# A nanobody against a Streptomyces I36 protein

The surface we are looking at is made mostly of loops, with a short helix and a little strand among them. It belongs to a peptidase inhibitor family I36 protein from Streptomyces, and the binder covering it is a nanobody.

Target sequence: MSKARLAGTVAAVAAAVALGCGTGTEAQAAAPTSPSAVSPQVTSCPAASGYACFWVNSYRGGTMGKVSGDNPDFRYVHNTSGCTEYPGSWNDCISSVENQGTQCTVFFYSDAQYLGTRHSLSIGDRVNDFSLPSSQGGYNDPNFNDAISSNSWC

Starting nanobody: QVQLQESGGGLVMTGGSLRLSCAVSGRTSSTYAMAWFRQAPGKEREFVSGMRWNKRTPYSADSVKDRFTISRDKTKNTVYLQMNSLKPEDTAVYYCAAGLSRVKRRISNLSVYDYWGQGTQVTVSS

Folding the sequences together gives this model.
């Protein structure tokens, strides 16, 4: 099973226009060449932080959230901005994920209580788009987009 | 395209129960969300109950939350609305709706839904 191991070192130079629904970041850019437009920056998941991180939009777009333990129901994982579905929560809101845990694989589930479709994410891996084939670092599962409702750790 | 066909409406007494069905045909593998809406005479169409096609969690409007539940059977490509403890104010035309697009909006929002059935009348008598 291939996961995206994106050693994204490109954040320093050619920042592209951010994708997705993150509205508060469009004015943030730093580029070595003096472009006429400011490109949004993605919020980085702190390396080796012990967190699993997730974003409202694909390719780490929009607001980022994070968890450090098991969560049986993402309706109770607070989302203070950026996601309008089921306001106040991360339930059914997530389009990309990254494991910066230090211990083991994180599992994400499409239903609460660790039910539904399960996908795994090894330490250090990121999935930018759940619909991509496994060979391109995805889960080959477009229906997993905006579906995560619980997580557990191995 | 997606086509929707409701059934199960009719006349029922206050306190009774009714189960609406919505047969879904066409591009069902790309369906994102399904919902029931209703419209009483002189009122705007309002959300009743909805769910993601590929999830089990139902969501219902506060006015029906403890009484109405959406469900689906993927093998029959059918969505249901179980309606219990019916009241005269539940009298309306009930519409099944399907959305194919992944959107960052509440499933109670009309803009999620691209396809609509013809509607089925539910009448609750005193």
């Amino acid at each position: 099973m291939s996961k995206a191991r994106l050693a994204g070192t490109v954040a320093a130079v050619a920042a592209a226009v951010a994708l997705g629904c993150g509205t508060g970041t469009e004015a943030q850019a730093a580029a070595p060449t003096s472009p006429s437009a400011v490109s949004p920056q993605v919020t980085s998941c702190p390396a080796a932080s012990g967190y699993a991180c997730f974003w409202v939009n694909s390719y780490r777009g929009g607001t980022m959230g994070k968890v450090s333990g098991d969560n049986p129901d993402f309706r109770y994982v607070h989302n203070t901005s950026g996601c309008t579905e089921y306001p106040g929560s991360w339930n059914d809101c997530i389009s990309s994920v990254e494991n910066q845990g230090t211990q083991c694989t994180v599992f994400f589930y499409s239903d609460a209580q660790y039910l539904g479709t399960r996908h795994s994410l090894s330490i250090g891996d990121r999935v930018n788009d759940f619909s991509l084939p496994s060979s391109q670092g995805g889960y080959n599962d477009p229906n997993f987009n905006d579906a995560i409702s619980s997580n557990s750790w191995c | 395209q997606v086509q929707l066909q409701e059934s199960g409406g009719g006349l029922v007494m206050t306190g009774g129960s009714l189960r609406l069905s919505c047969a879904v045909s066409g591009r069902t593998s790309s369906t994102y969300a399904m919902a029931w809406f209703r419209q009483a005479p002189g009122k705007e169409r309002e959300f009743v109950s909805g769910m993601r096609w590929n999830k089990r969690t139902p969501y219902s409007a506060d006015s029906v939350k403890d009484r109405f539940t959406i469900s689906r059977d993927k093998t029959k490509n059918t969505v249901y609305l179980q309606m219990n403890s019916l009241k005269p104010e539940d009298t309306a035309v009930y519409y099944c709706a399907a959305g194919l697009s992944r959107v960052k909006r509440r499933i109670s929002n009309l803009s999620v839904y691209d396809y609509w059935g013809q509607g089925t009348q539910v009448t609750v008598s005193s």

All the structures and binding outcomes here came from computation, and none was measured. Numbering runs sequentially along each chain, without an antibody scheme. A script chose the mutations, always applying them to the best design so far.

## The binder's CDR2 and CDR3 loops

The starting nanobody had no reliable placement on the target, so its residues had no contacts we could trust. The first mutant, K55Y+R56N, removed two positive charges from CDR2. It was predicted to impair binding. It too lacked a dependable pose, leaving no structural explanation.

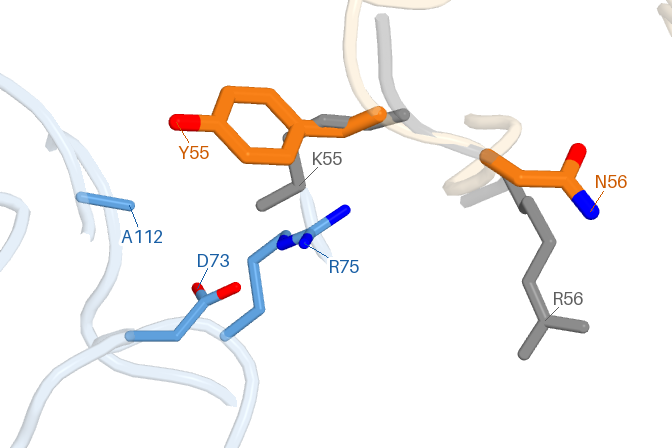
K55Y+R56N near target D73, R75 and A112, with the old binder laid onto the new pose; old side chains are gray, new ones orange and target residues blue. Each close-up shows one of several predicted models, with close polar atoms joined by dashes; the text goes by what most predictions agree on, which may be fewer bonds.

Next, R52I+R102N replaced one arginine in CDR2 and another in CDR3. The predicted effect was negative. Again the model could not place the binder with confidence.

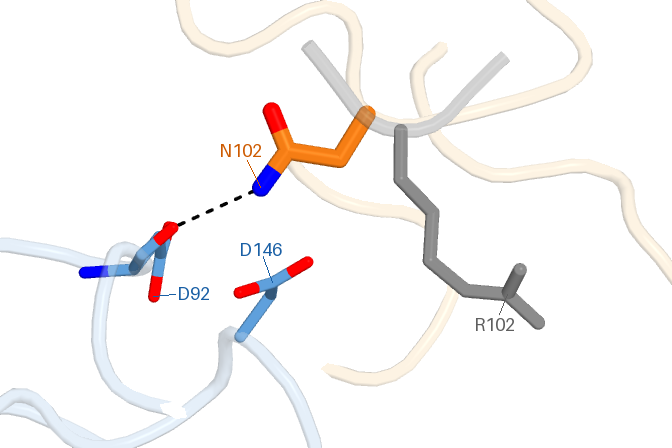
R102N near target D92 and D146, with the old binder laid onto the new pose.

R56I+T57R+R105L shifted an arginine one step along CDR2 and made a CDR3 position hydrophobic. This mutant was inferior by the score. Its placement stayed uncertain, and the starting design was kept.

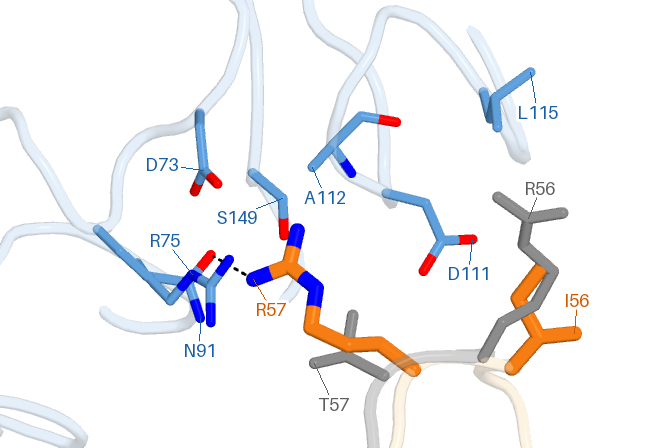
T57R and R56I with target residues including N91, D111 and L115.

Y59I+V112I traded a CDR2 tyrosine for a branched aliphatic side chain and lengthened a CDR3 valine. The pair was predicted to boost binding greatly, and it became the best design so far. Now there was a credible pose, with binder I59 against target E85, while I112 made no lasting contact. Isoleucine may fit beside that glutamate better than a bulky ring, although the two mutations were not separated.

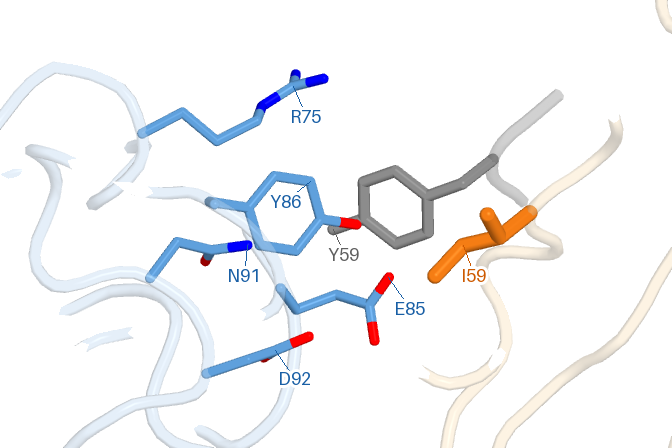
Y59I with target residues including E85, Y86 and D92.

## Around the target's acidic loops

In this pose, binder K104 formed a salt bridge with target D146, lay against V56 and D146, and hydrogen-bonded to S95 and the backbones of V56 and C93. Binder R106 rested on target T84, E85 and P87, bonding to the T84 backbone. K104R+R106Y changed both and was predicted to be very harmful. The pose became unreliable. Perhaps arginine's broad, flat tip could not replace a compact ammonium group among so many partners, but the tyrosine could also have been responsible.

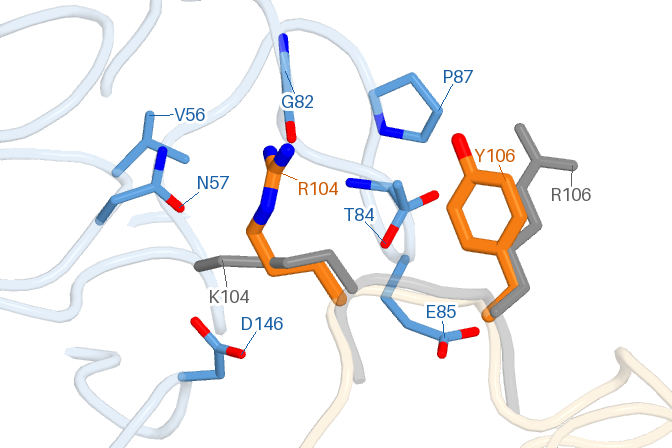
K104R+R106Y laid onto the earlier pose, with target residues including V56, T84 and D146.

Binder K55 was similarly well connected: it paired with target D92, pressed against D92 and A147, and hydrogen-bonded to S149 and the backbones of S110 and A147. K55G+R106L removed that side chain and put leucine at the T84 loop. Predicted binding diminished sharply, and no trustworthy pose remained. Glycine offers neither charge nor reach, which probably mattered here.

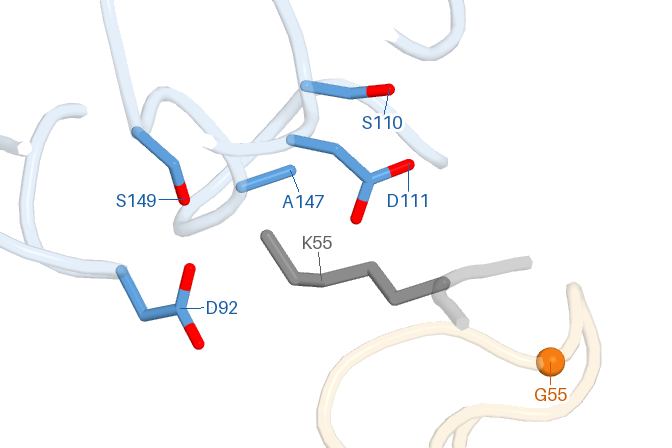
K55G laid onto the earlier pose, with target D92, S110, D111, A147 and S149.

R56T+K104H+R105E altered the K104 network along with binder R56, which leaned on target D111, and R105, which only grazed T84 and E85. The mutant was far inferior by the score and could not be placed reliably. Replacing three cations and adding an anion plausibly suited this acidic surface poorly.

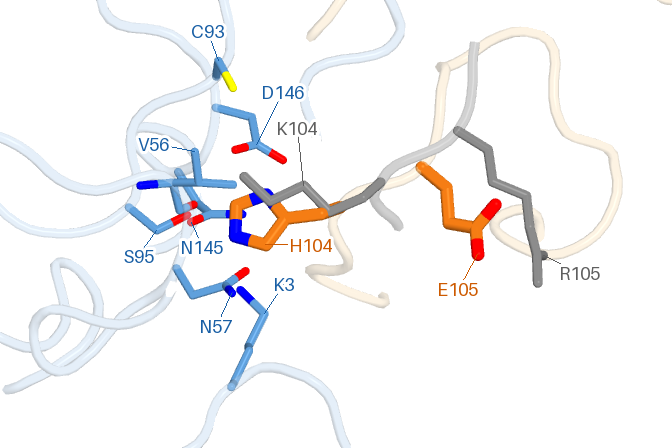
K104H and R105E with target residues including V56, S95 and D146.

Binder T31 had no persistent partner, whereas R52 hydrogen-bonded to the backbones of target N143, N145 and D146. With T31Y+R52Y, the predicted effect was strongly negative. The model lost its confidence in the pose. A rigid tyrosine is unlikely to reproduce arginine's spread of hydrogen bonds, though the ring at 31 may have contributed.

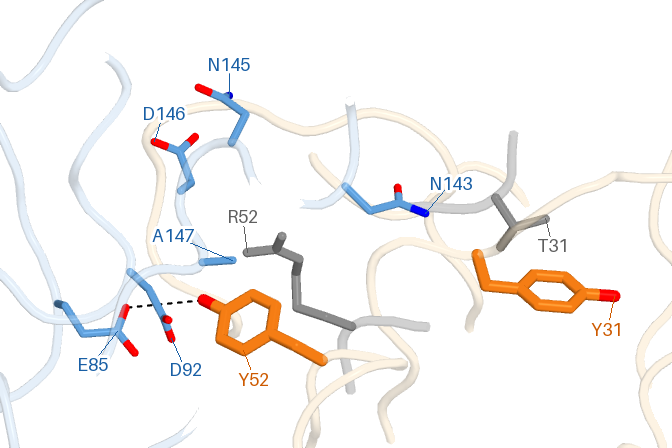
R52Y and T31Y with target residues including N143, N145 and D146.

K55A+R56S+I59P replaced the binder's CDR2 contacts with target D92, D111 and E85 all at once. It was predicted to impair binding severely, and it left no convincing pose. The short side chains probably could not reach the aspartates, and proline may have strained the backbone.

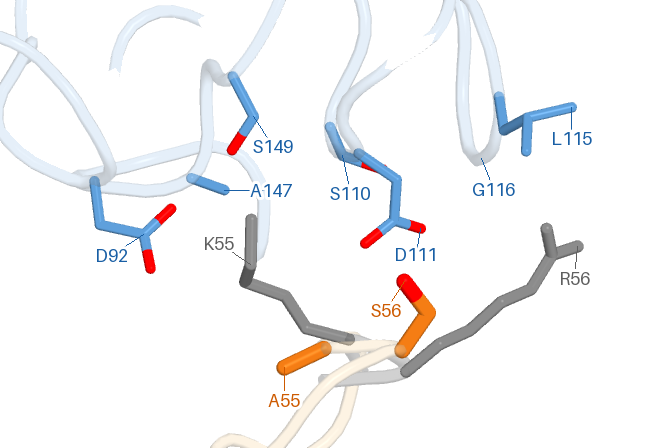
K55A and R56S laid onto the earlier pose, with target residues including D92, D111 and S149.

In R102T+R106M, the binder gave up one arginine that brushed target P142 and N145 and another that held the T84 loop. This mutant was also much inferior by the score, with an uncertain pose. Tyrosine, leucine and methionine at 106 had now all accompanied large predicted losses. That suggested a need for positive charge near target E85, although none was tried alone.

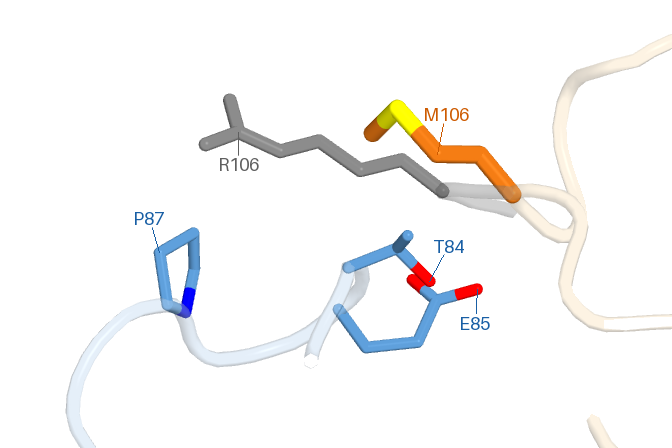
R106M with target T84, E85 and P87.

## The target's short helix and its neighbours

R52K+N54L+R106K exchanged the backbone-binding arginines at 52 and 106 for lysines. It also replaced binder N54, which touched and hydrogen-bonded to target N143. The combination was predicted to improve binding and was carried forward.

Binder K52 now formed a salt bridge with target D92 and kept a bond to the D146 backbone. L54 lay across target S110, N143 and F144, and K106 still touched T84 and E85 without the backbone bond. CDR1 joined in as well: the T31 backbone bonded to target N143, while Y32 rested on N143 and bonded to the N145 backbone. Keeping both charges while adding hydrophobic contact may explain the gain, but no single mutation can claim it.

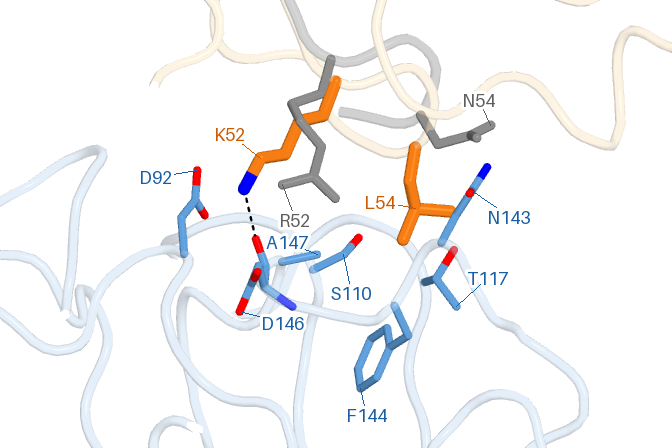
N54L and R52K with target residues including D92, S110, N143 and F144.

I59Y+V103T restored the original tyrosine where binder I59 met target E85, and added a hydroxyl to a position that scarcely reached D146. Binding was predicted to diminish greatly. The pose was lost even with I112 still present, which fitted the idea that isoleucine at 59 mattered, though V103T clouded the comparison.

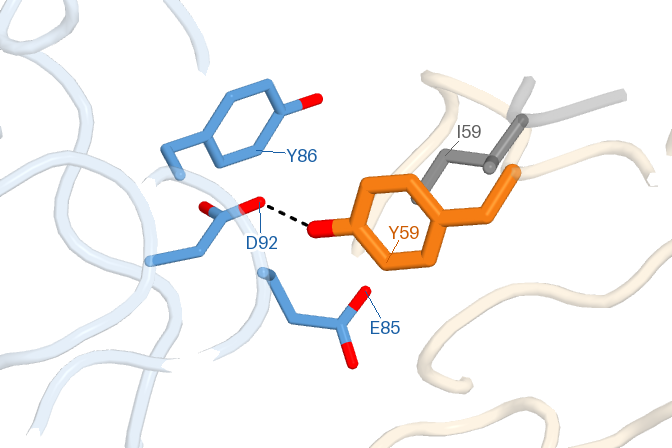
I59Y with target E85, Y86 and D92.

Y32R+R102K changed two binder residues at the helix. Y32 engaged target N143 and N145, and R102 by now lay on P142 and bonded to its backbone and to N143. The predicted effect was negative and large. New contacts did form: R32 bonded to the target P142 backbone, K102 paired with D129 and touched N145, and K104 reached N57. However, the salt bridge from binder K52 to target D92 disappeared. The new contacts apparently did not make up for that and the missing tyrosine.

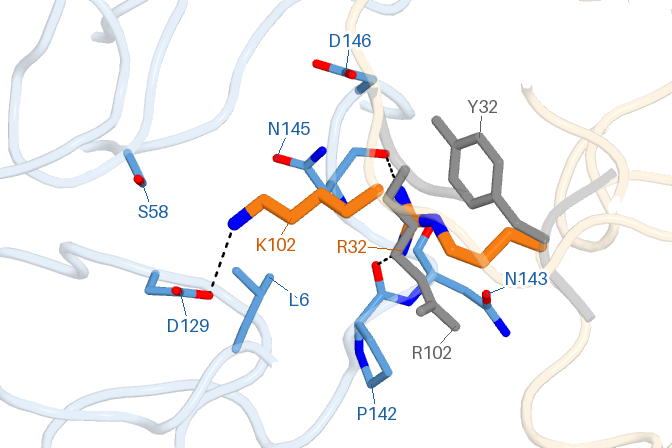
R102K and Y32R with target residues including D129, P142, N143 and N145.

L54N+K55G replaced the leucine lying on target S110, N143 and F144, and the lysine that now paired with both D92 and D111. It was predicted to be highly harmful, and no secure pose emerged. Asparagine at 54 had supported a pose earlier, so losing K55 seemed the likelier cause.

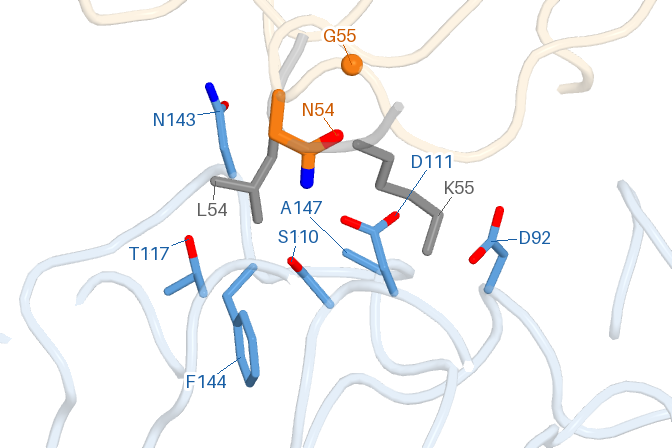
L54N+K55G laid onto the earlier pose, with target residues including D92, D111 and F144.

## The rim of the interface

Binder G99 and L110, both in CDR3, had no consistent contact with the target. The mutant G99R+L110I was superior by the score and became the best design so far. Neither new residue made steady contact either, and binder R102 lost its hydrogen bonds to target P142 and N143. The contacts did not explain this gain.

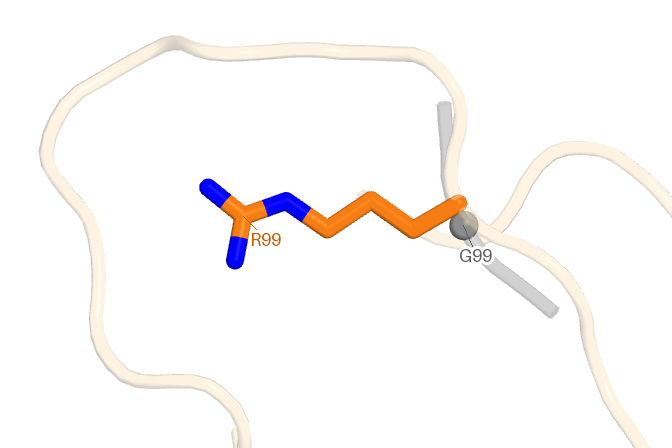
G99R, with no target residue close enough to be drawn.

Y32H+R56K+T57N revisited the binder tyrosine at the helix. It also changed R56, which paired with target D111, bonded to it through its own backbone and lay on D111 and L115, and T57, which skimmed Y86 and D111. The set was predicted to impair binding substantially. H32 still touched target N143 but missed the N145 backbone, K56 only brushed its partners, and N57 had no stable one. These similar-looking replacements probably lacked the reach or shape of the originals.

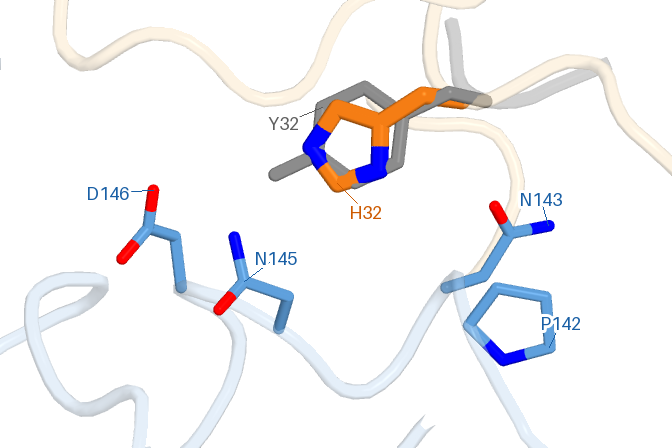
Y32H with target P142, N143, N145 and D146.

Y32E+I107V put an acid at the same helix contact and shortened binder I107, which rested on target E85 and bonded to it through its backbone. The result was far inferior by the score, without a reliable pose. Glutamate may have been repelled by nearby target D146, and valine may have covered E85 less well.

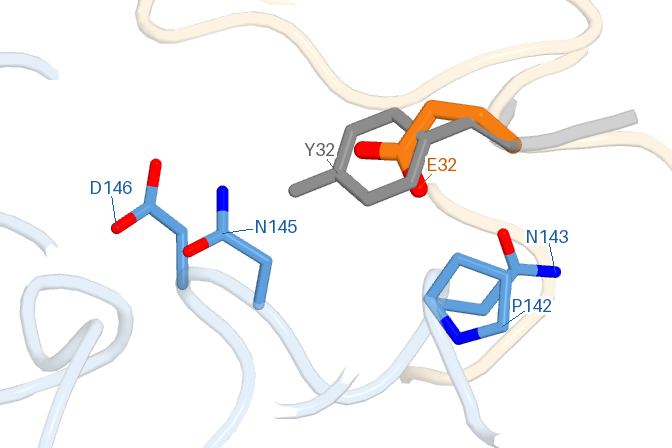
Y32E laid onto the earlier pose, with target P142, N143, N145 and D146.

L54H+R105K replaced the binder leucine, now spanning target S110, T117, N143 and F144, and an arginine in marginal contact with T84 and E85. It was predicted to diminish binding markedly. H54 touched and bonded to target N143 alone, and K105 stayed marginal. Binder R102 gained contact with target N145, and K106 with P87, but the T31 and Y32 contacts vanished. As with asparagine, a polar side chain at 54 bonded to N143 while CDR1 stayed away, suggesting that leucine leaves N143 available to CDR1.

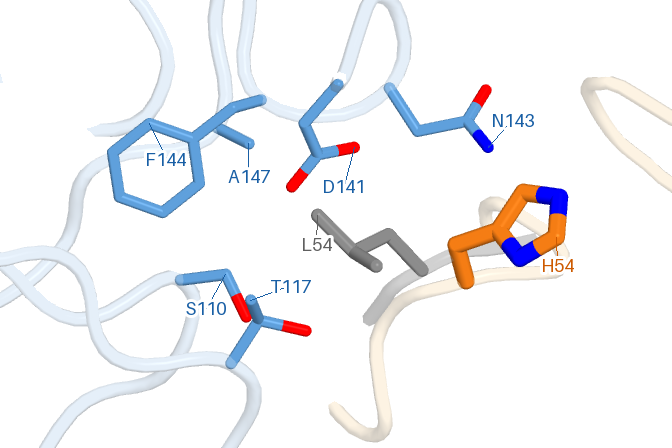
L54H with target residues including S110, T117, N143 and F144.

## The whole interface

The best design overall carried R52K+N54L+Y59I+G99R+R106K+L110I+V112I. It had a confidently modelled interface and was predicted to bind far better than the start.

Final nanobody: QVQLQESGGGLVMTGGSLRLSCAVSGRTSSTYAMAWFRQAPGKEREFVSGMKWLKRTPISADSVKDRFTISRDKTKNTVYLQMNSLKPEDTAVYYCAARLSRVKRKISNISIYDYWGQGTQVTVSS

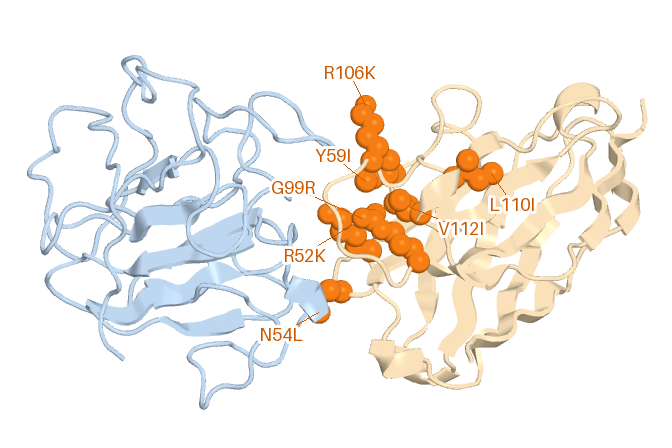
The final complex, with the target pale blue, the binder pale orange and side chains that differ from the start as orange spheres.

So what does this target want? The predictions favored long, positive side chains for its aspartates: binder K52 and K55 at target D92, R56 at D111, and K104 at D146. The lysines also bonded to the target's backbone, so their geometry probably counted alongside their charge.

At the helix, the predictions favored leucine at binder 54, against target N143 and F144, and tyrosine at 32, reaching the N145 backbone, supported by T31 and R102. At the target's T84 and E85 loop, they favored isoleucines at binder 59 and 107 and a positive residue at 106.

They disfavored shortening K55, replacing K104 or Y32, polar residues at 54, tyrosine at 59 and uncharged residues at 106. Every mutant combined several mutations, so these preferences remain inferences about a predicted complex.